# A minibinder for a GTP cyclohydrolase II domain-containing protein

The target was a GTP cyclohydrolase II domain-containing protein from the Agrobacterium tumefaciens complex, and the sequence used may represent just one domain. Its binding site comprised a helix, the loops on either side of it and neighbouring parts of the fold. All structures and binding outcomes described here came from computational prediction rather than measurement.

Target sequence: MAHVRGKDKNMSAKSDPGSHYTVTEVVRDVEIENSIGTFSAACIRVKANNETTDHLAFYKSIGVPLTLRIQSGCVLGHVFGDNECDCKAQLDKSLRYIHSQNEGMVIYTPSHDARGRGIYSKLQIYRTRQERCIDSAAACRETGVPFDTRDFSQFSSILGVFDVKSVALLGRSAAKAKALIEAGISVVSSVPL

Starting minibinder, 63 residues: MSPAEAVRQATLLLKFYYPEETELIAAGERVLAEGDPAKIRAMLERLRVSIDRLIANDKNQRN

Predicted complex (target, then binder):
Amino acid sequence: MAHVRGKDKNMSAKSDPGSHYTVTEVVRDVEIENSIGTFSAACIRVKANNETTDHLAFYKSIGVPLTLRIQSGCVLGHVFGDNECDCKAQLDKSLRYIHSQNEGMVIYTPSHDARGRGIYSKLQIYRTRQERCIDSAAACRETGVPFDTRDFSQFSSILGVFDVKSVALLGRSAAKAKALIEAGISVVSSVPL
Amino acid sequence: MSPAEAVRQATLLLKFYYPEETELIAAGERVLAEGDPAKIRAMLERLRVSIDRLIANDKNQRN
Repeated sequence: MAHVRGKDKNMSAKSDPGSHYTVTEVVRDVEIENSIGTFSAACIRVKANNETTDHLAFYKSIGVPLTLRIQSGCVLGHVFGDNECDCKAQLDKSLRYIHSQNEGMVIYTPSHDARGRGIYSKLQIYRTRQERCIDSAAACRETGVPFDTRDFSQFSSILGVFDVKSVALLGRSAAKAKALIEAGISVVSSVPL
Repeated sequence: MSPAEAVRQATLLLKFYYPEETELIAAGERVLAEGDPAKIRAMLERLRVSIDRLIANDKNQRN
């Protein structure tokens, strides 16, 4: 079942276009086996302001509250083994945890790579850091590039595909928790990875 | 979400992520216990501004 149009209610009376995310297409309940175990997988397509982003969910049983990891994509770390981040370790820990509990979900968002700036900008920032011997925040300031452009408000719509109203977060991101709470999702706990 | 529930959730966020904000947490709890709708709405605005500021200045929230 992919009845996603029912979530696209009449919201025109509240004209805040940057906060309106619509789930347009869903492929779900696909079995994927990896070195950790067998997961159900889904791809949730979200539209806002003529942009479409795809989010990948790997999950087991959907509990109440749902054990949830919201994972930003990181091609350099997850695929190419970049030693500058531990995002691969974070993803691995999350998948192992939900596998061990036979409950929970990891939502992986490729468009959040480089805090939403994308891979091209990430390499420009790495080059500036190396040329000037400064950190990423300083490099963003010098080049006028925003440090973080991620928007977490669409995750409540993604969670709605699974009828989730409450979550126990893996990881300690206040920004992710705030976005869920503001969208009416209860956050009952947040634990470190 | 009602303003009272929004204050409750924002206060819980402070307890989870910024437990050292003891005065702000106590203020949120006190306003909820009192139950005055006008004070609840004022507290909600205060909490939103404070939490935004805390997140913006928090180096541990880069991930």

Initially, the binder's first helix laid Q9, L13, F16 and Y17 across the target helix at A174 to I181 and its flanking loops. The binder's third helix gathered I51, D52 and I55 around target K178, while its C-terminal tail reached target A174, R115 and F147. Each variant was made from, and compared with, the best design up to that point, called the working design.

## The third helix and the chain ends

The variant I55L+R62K was a poorer predicted binder than the starting design. Binder I55 had rested against target A174, A175 and K178, while R62 in the tail had lain against target F147 and hydrogen-bonded through its backbone to target R115. The variant could not be placed reliably on the target, and this pairing alone could not separate the two changes.

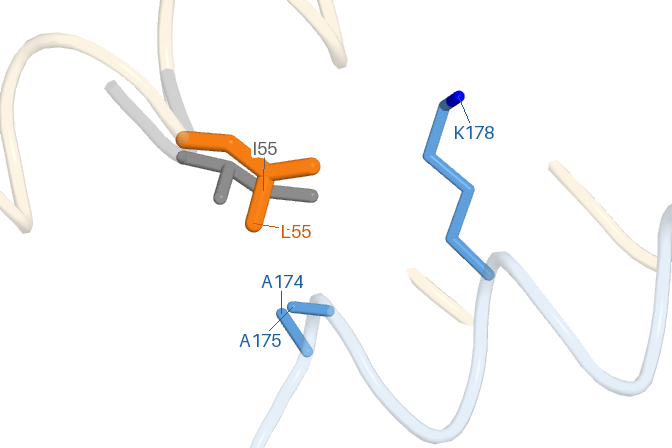
I55L is shown beside target A174, A175 and K178, with the old side chain gray, the new one orange and target residues blue. Dashes in these pictures mark polar contacts in a single prediction; some don't hold up in repeat predictions, and the text doesn't count them.

I55L alone was also predicted to destabilize the complex. Again no dependable pose emerged, so this change was enough to do harm without R62K. Leucine matches isoleucine in size but branches one carbon farther from the backbone, which suggested that shape mattered against this part of the target helix.

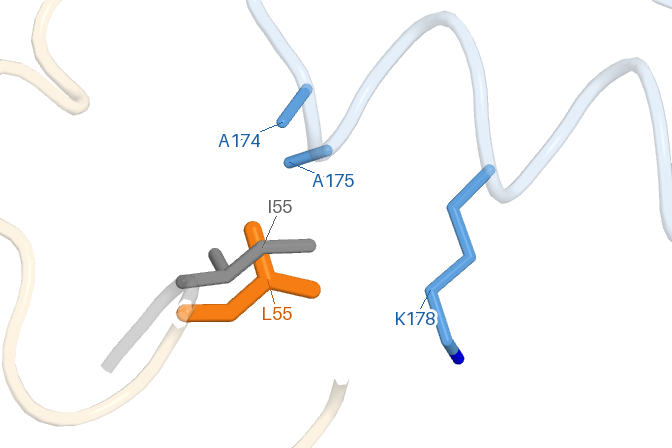
The single change I55L is shown with target A174, A175 and K178.

M1N+R62L was predicted to be tolerated, with no clear gain, and the starting design was kept. At the binder's N terminus, asparagine only grazed target G184, where methionine had made fuller contact. Binder L62 preserved both the backbone hydrogen bond to target R115 and the contact with F147, implying that the arginine's positive charge had contributed little.

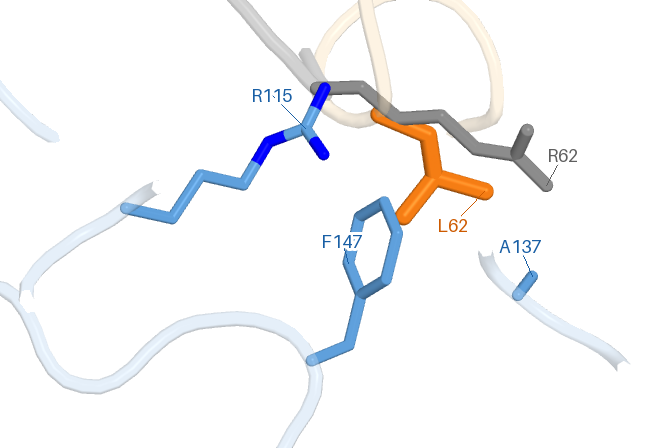
R62L is shown near target R115, A137 and F147.

## Aromatic residues of the first helix

F16W was expected neither to help nor to hurt. Tryptophan kept the backbone hydrogen bond to target R172 and extended the contact with V188 and S189 to include V187 and S190. Covering more of this target loop brought no evident benefit, and the change was not retained.

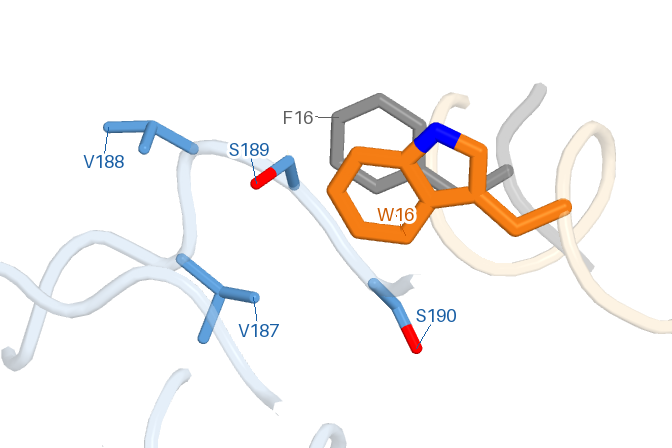
F16W is shown along the target loop from V187 to S190.

With F16Y+Y17L, the binder was predicted to bind more weakly. Its placement became uncertain, leaving only the old contacts as a guide. Binder Y17 had nestled among target R172, S173, A174, A177 and S190, hydrogen-bonding to S190 and the backbone of S173. Losing its ring and hydroxyl was a plausible cause, although a contribution from F16Y could not be excluded.

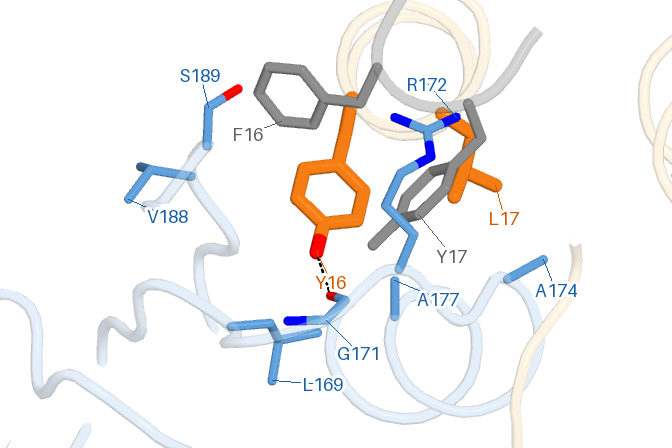
F16Y+Y17L is shown with target residues including R172, A174, A177, V188 and S189.

## The tail and the N-terminal edge

N63Q left predicted binding essentially unchanged and was set aside. The binder's terminal asparagine had brushed target Q90, R115, R150 and K176, and glutamine made similarly faint contact with R115 and F147. Binder Y18 also lost its contact with target A174, at no apparent cost.

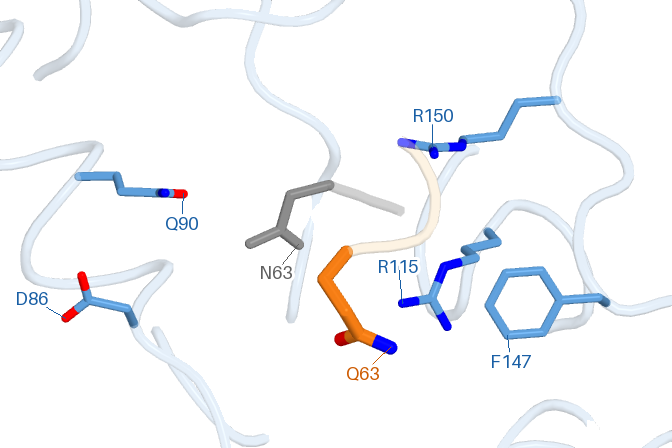
N63Q is shown among target D86, Q90, R115, F147 and R150.

R62D was predicted to stabilize the complex greatly, and it entered the working design. The residue left target R115 and F147 to form salt bridges with target R69 and K176. It also settled against target G171 and R172, hydrogen-bonding to the backbone of the latter. A short acidic side chain appeared to suit this basic patch, where arginine would have faced repulsion.

The first helix adjusted as well. Binder F16 gained contact with target V187 and S190, and the backbone hydrogen bond to target R172 passed from binder F16 to Y17. Binder Y17 gave up its hydrogen bond to target S173, and binder I51 its contact with target K178.

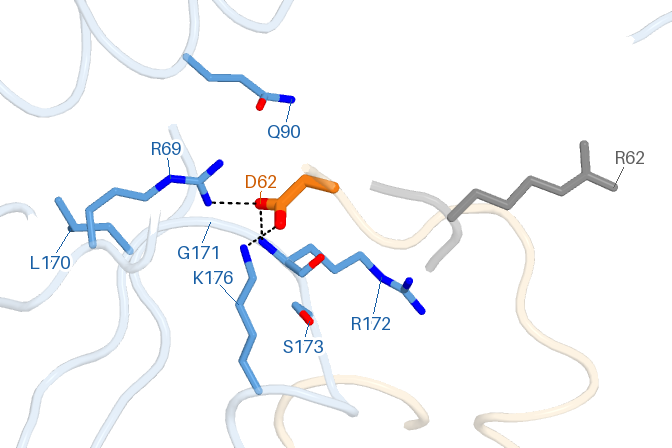
R62D is shown with target R69, G171, R172 and K176, with the old binder laid onto the new pose.

Adding A6L gave a better predicted binder, which became the working design. Alanine at this position in the first helix had made no consistent contact, whereas leucine just reached target I181. A little extra hydrophobic cover may have helped, but so light a contact did not fully explain the gain.

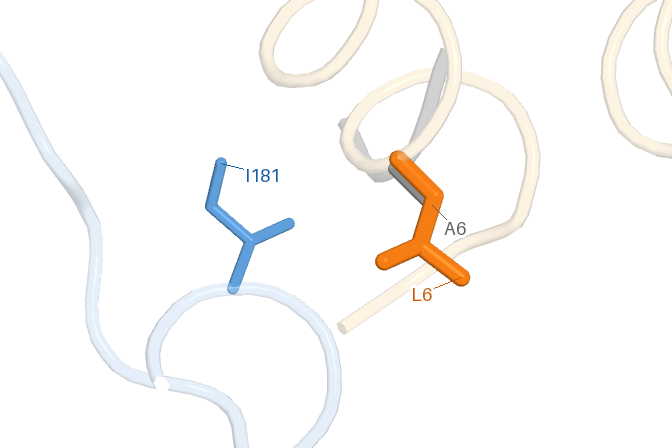
A6L is shown beside target I181.

D62I was predicted to be severely damaging. Isoleucine lay against target R115 and F147, abandoning the salt bridge to R69 and the hydrogen bonds to the R172 backbone. A salt bridge that binder D58 had by then formed with target R172 also disappeared, as did the backbone hydrogen bond from binder Y17. The carboxylate thus seemed to hold the tail in an arrangement that supported other contacts.

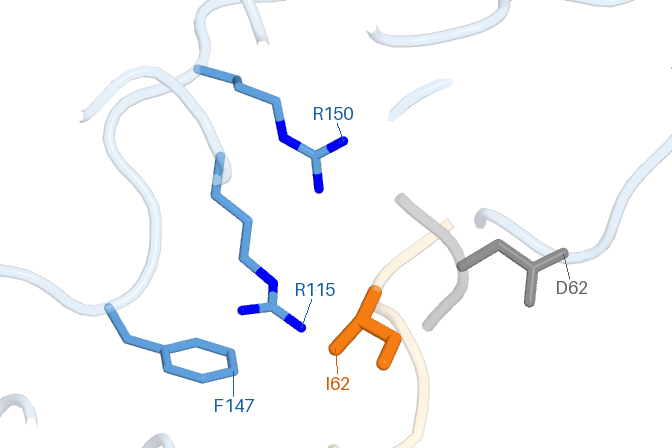
D62I is shown near target R115, F147 and R150, with the old binder superimposed on the new pose.

The pair Q9N+L12T was expected to hurt binding. Binder N9 retained the glutamine's contacts with target I181 and S186 and its hydrogen bond to the V187 backbone. Binder T12, however, only skimmed target V187 and V188, where leucine had sat against V188, and binder F16 lost target V187. Reduced nonpolar contact along this loop was a reasonable explanation, though neither change was tested alone.

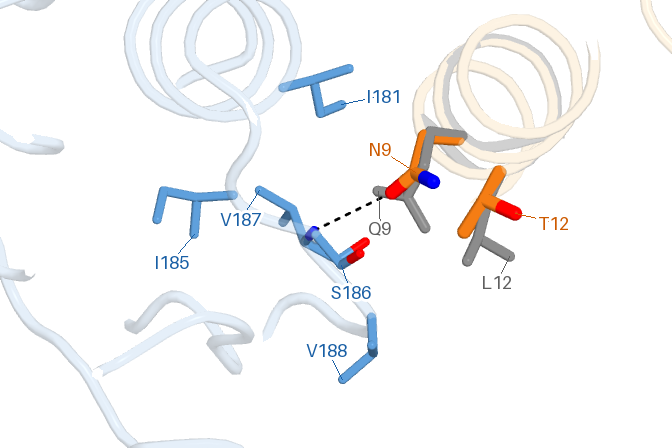
Q9N+L12T is shown with target I181 and the loop from I185 to V188.

The Q61Y variant was predicted to bind far more weakly. Binder Q61 had hydrogen-bonded to the backbone of A174 and A175 at the start of the target helix. Tyrosine instead leaned on target R115, while binder N63 found new hydrogen bonds to target S72 and Q90. The first turn of a helix exposes backbone NH groups that a glutamine can cap, and the new contacts apparently did not make up for losing that fit.

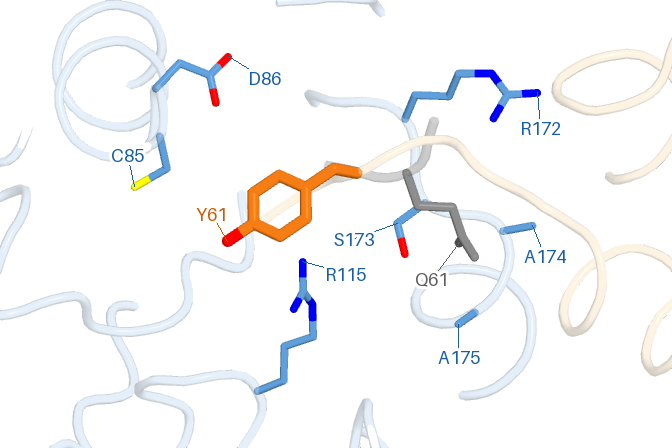
Q61Y is shown with target residues including R115, R172, A174 and A175.

## Around target K178 and R172

D52A+D62G was predicted to destabilize the complex strongly. Alanine removed the third helix's salt bridge to target K178. Glycine gave up the interactions with target R69 and R172, making a backbone hydrogen bond to R150 instead, and binder Q61 lost its bond to target A174. In light of D62I, losing D62 might have accounted for much of the damage, so the value of D52 remained unresolved.

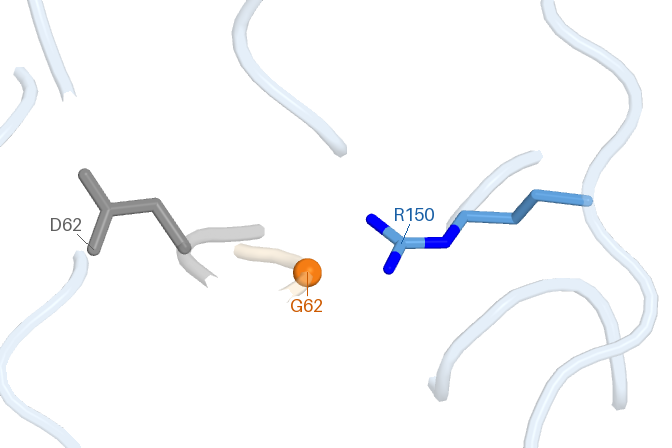
D62G is shown with target R150, with the old binder overlaid on the new pose.

I55E produced a much poorer predicted binder, for which no trustworthy pose was obtained. Although target K178 offered a positive charge nearby, isoleucine had also covered target A174 and A175. Placing a carboxylate against those nonpolar side chains probably cost more in lost hydration than any charge pairing could repay.

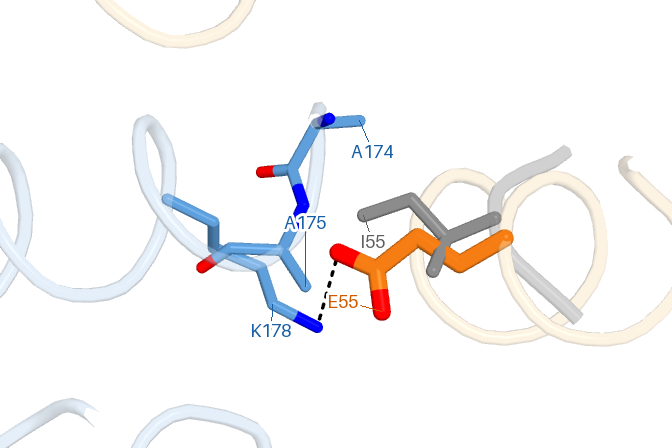
I55E is shown against target A174, A175 and K178.

N60R was predicted to be tolerated but offered no advantage, so the working design stayed the same. Asparagine had made only glancing contact with target R172, whereas arginine lay alongside it and brought like charges close together. The added contact and the repulsion may have roughly cancelled.

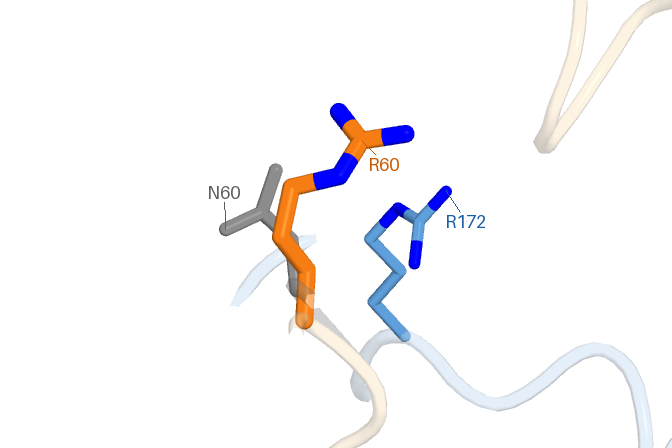
N60R is shown next to target R172.

D58L was expected to hurt considerably. The salt bridge to target R172 vanished, and leucine found no lasting contact in its place. Binder F16 also lost contact with target V187, and binder Y17 and Q61 lost hydrogen bonds to target R172 and A174, respectively. These wider losses suggested that the aspartate helped to position both the tail and the first helix.

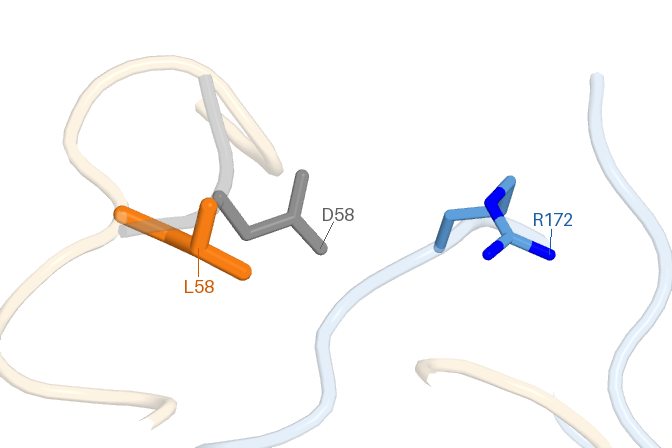
D58L is shown with target R172.

## Side chains facing the target helix

A10F+F16L was predicted to be advantageous, and both changes were carried forward. Binder A10 had made no sustained contact, but phenylalanine reached target K178, I181 and E182. Binder L16 kept only target S189 from the stretch between V187 and S190 that F16 had covered. Elsewhere, binder R48 gained a salt bridge to target E182, binder I51 regained target K178, and binder Y17 lost its hydrogen bond to target S190. Fuller coverage of the helix may have outweighed the reduced loop contact, but the gain could be assigned only to the pair.

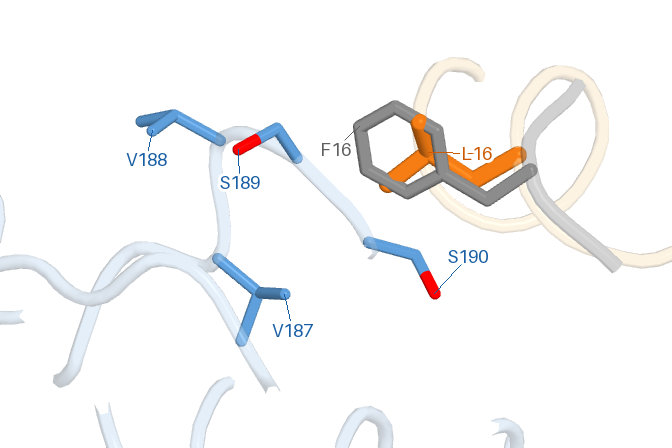
F16L is shown beside target V187, V188, S189 and S190.

For L13V+I55L, the prediction was weaker binding. Binder L13 had fitted against target A177, K178 and I181, whereas the shorter valine scarcely reached A174, A177 and I181. Binder L55 kept target A174 and A175 but lost K178. The result agreed with the earlier penalty for I55L alone, while the separate cost of L13V remained unknown.

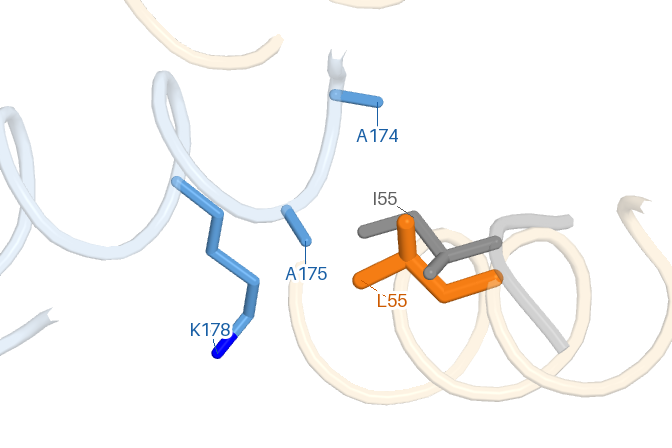
I55L is shown facing target A174, A175 and K178.

## The whole interface

The best design of the series carried A6L+A10F+F16L+R62D and was predicted to bind far more tightly than the starting design.

Final sequence: MSPAELVRQFTLLLKLYYPEETELIAAGERVLAEGDPAKIRAMLERLRVSIDRLIANDKNQDN

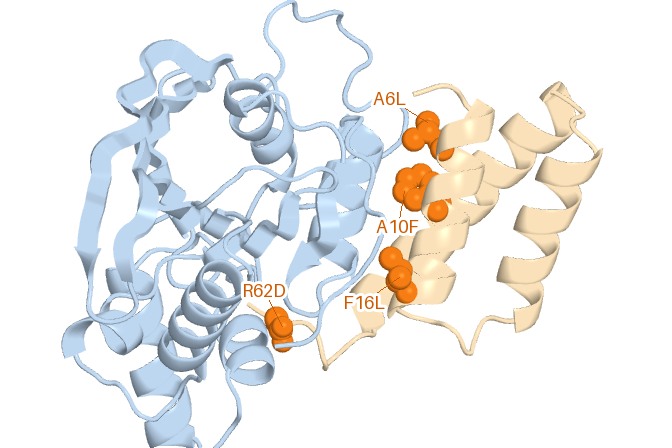
The final complex is shown with the target pale blue, the binder pale orange and the side chains that differ from the start as orange spheres.

The predictions favored a polar, acidic tail matched to the target's basic residues and exposed backbone. Aspartate at binder position 62 paired with target R69, aspartate at 58 paired with target R172, and glutamine at 61 bonded to the start of the target helix. Hydrophobic or aromatic replacements for these residues carried large predicted penalties, whereas the changes tried at binder positions 60 and 63 made little difference.

Against the target helix, the predictions favored well-fitted nonpolar side chains: isoleucine at binder position 55, leucine at 6, and phenylalanine at 10 together with leucine at 16. They also supported keeping binder Q9, L12, L13, Y17 and D52, though only on the evidence of paired changes. The changes they argued against were removing the tail's acids or its glutamine, putting leucine or glutamate at position 55 and, more tentatively, shortening the leucines at positions 12 and 13.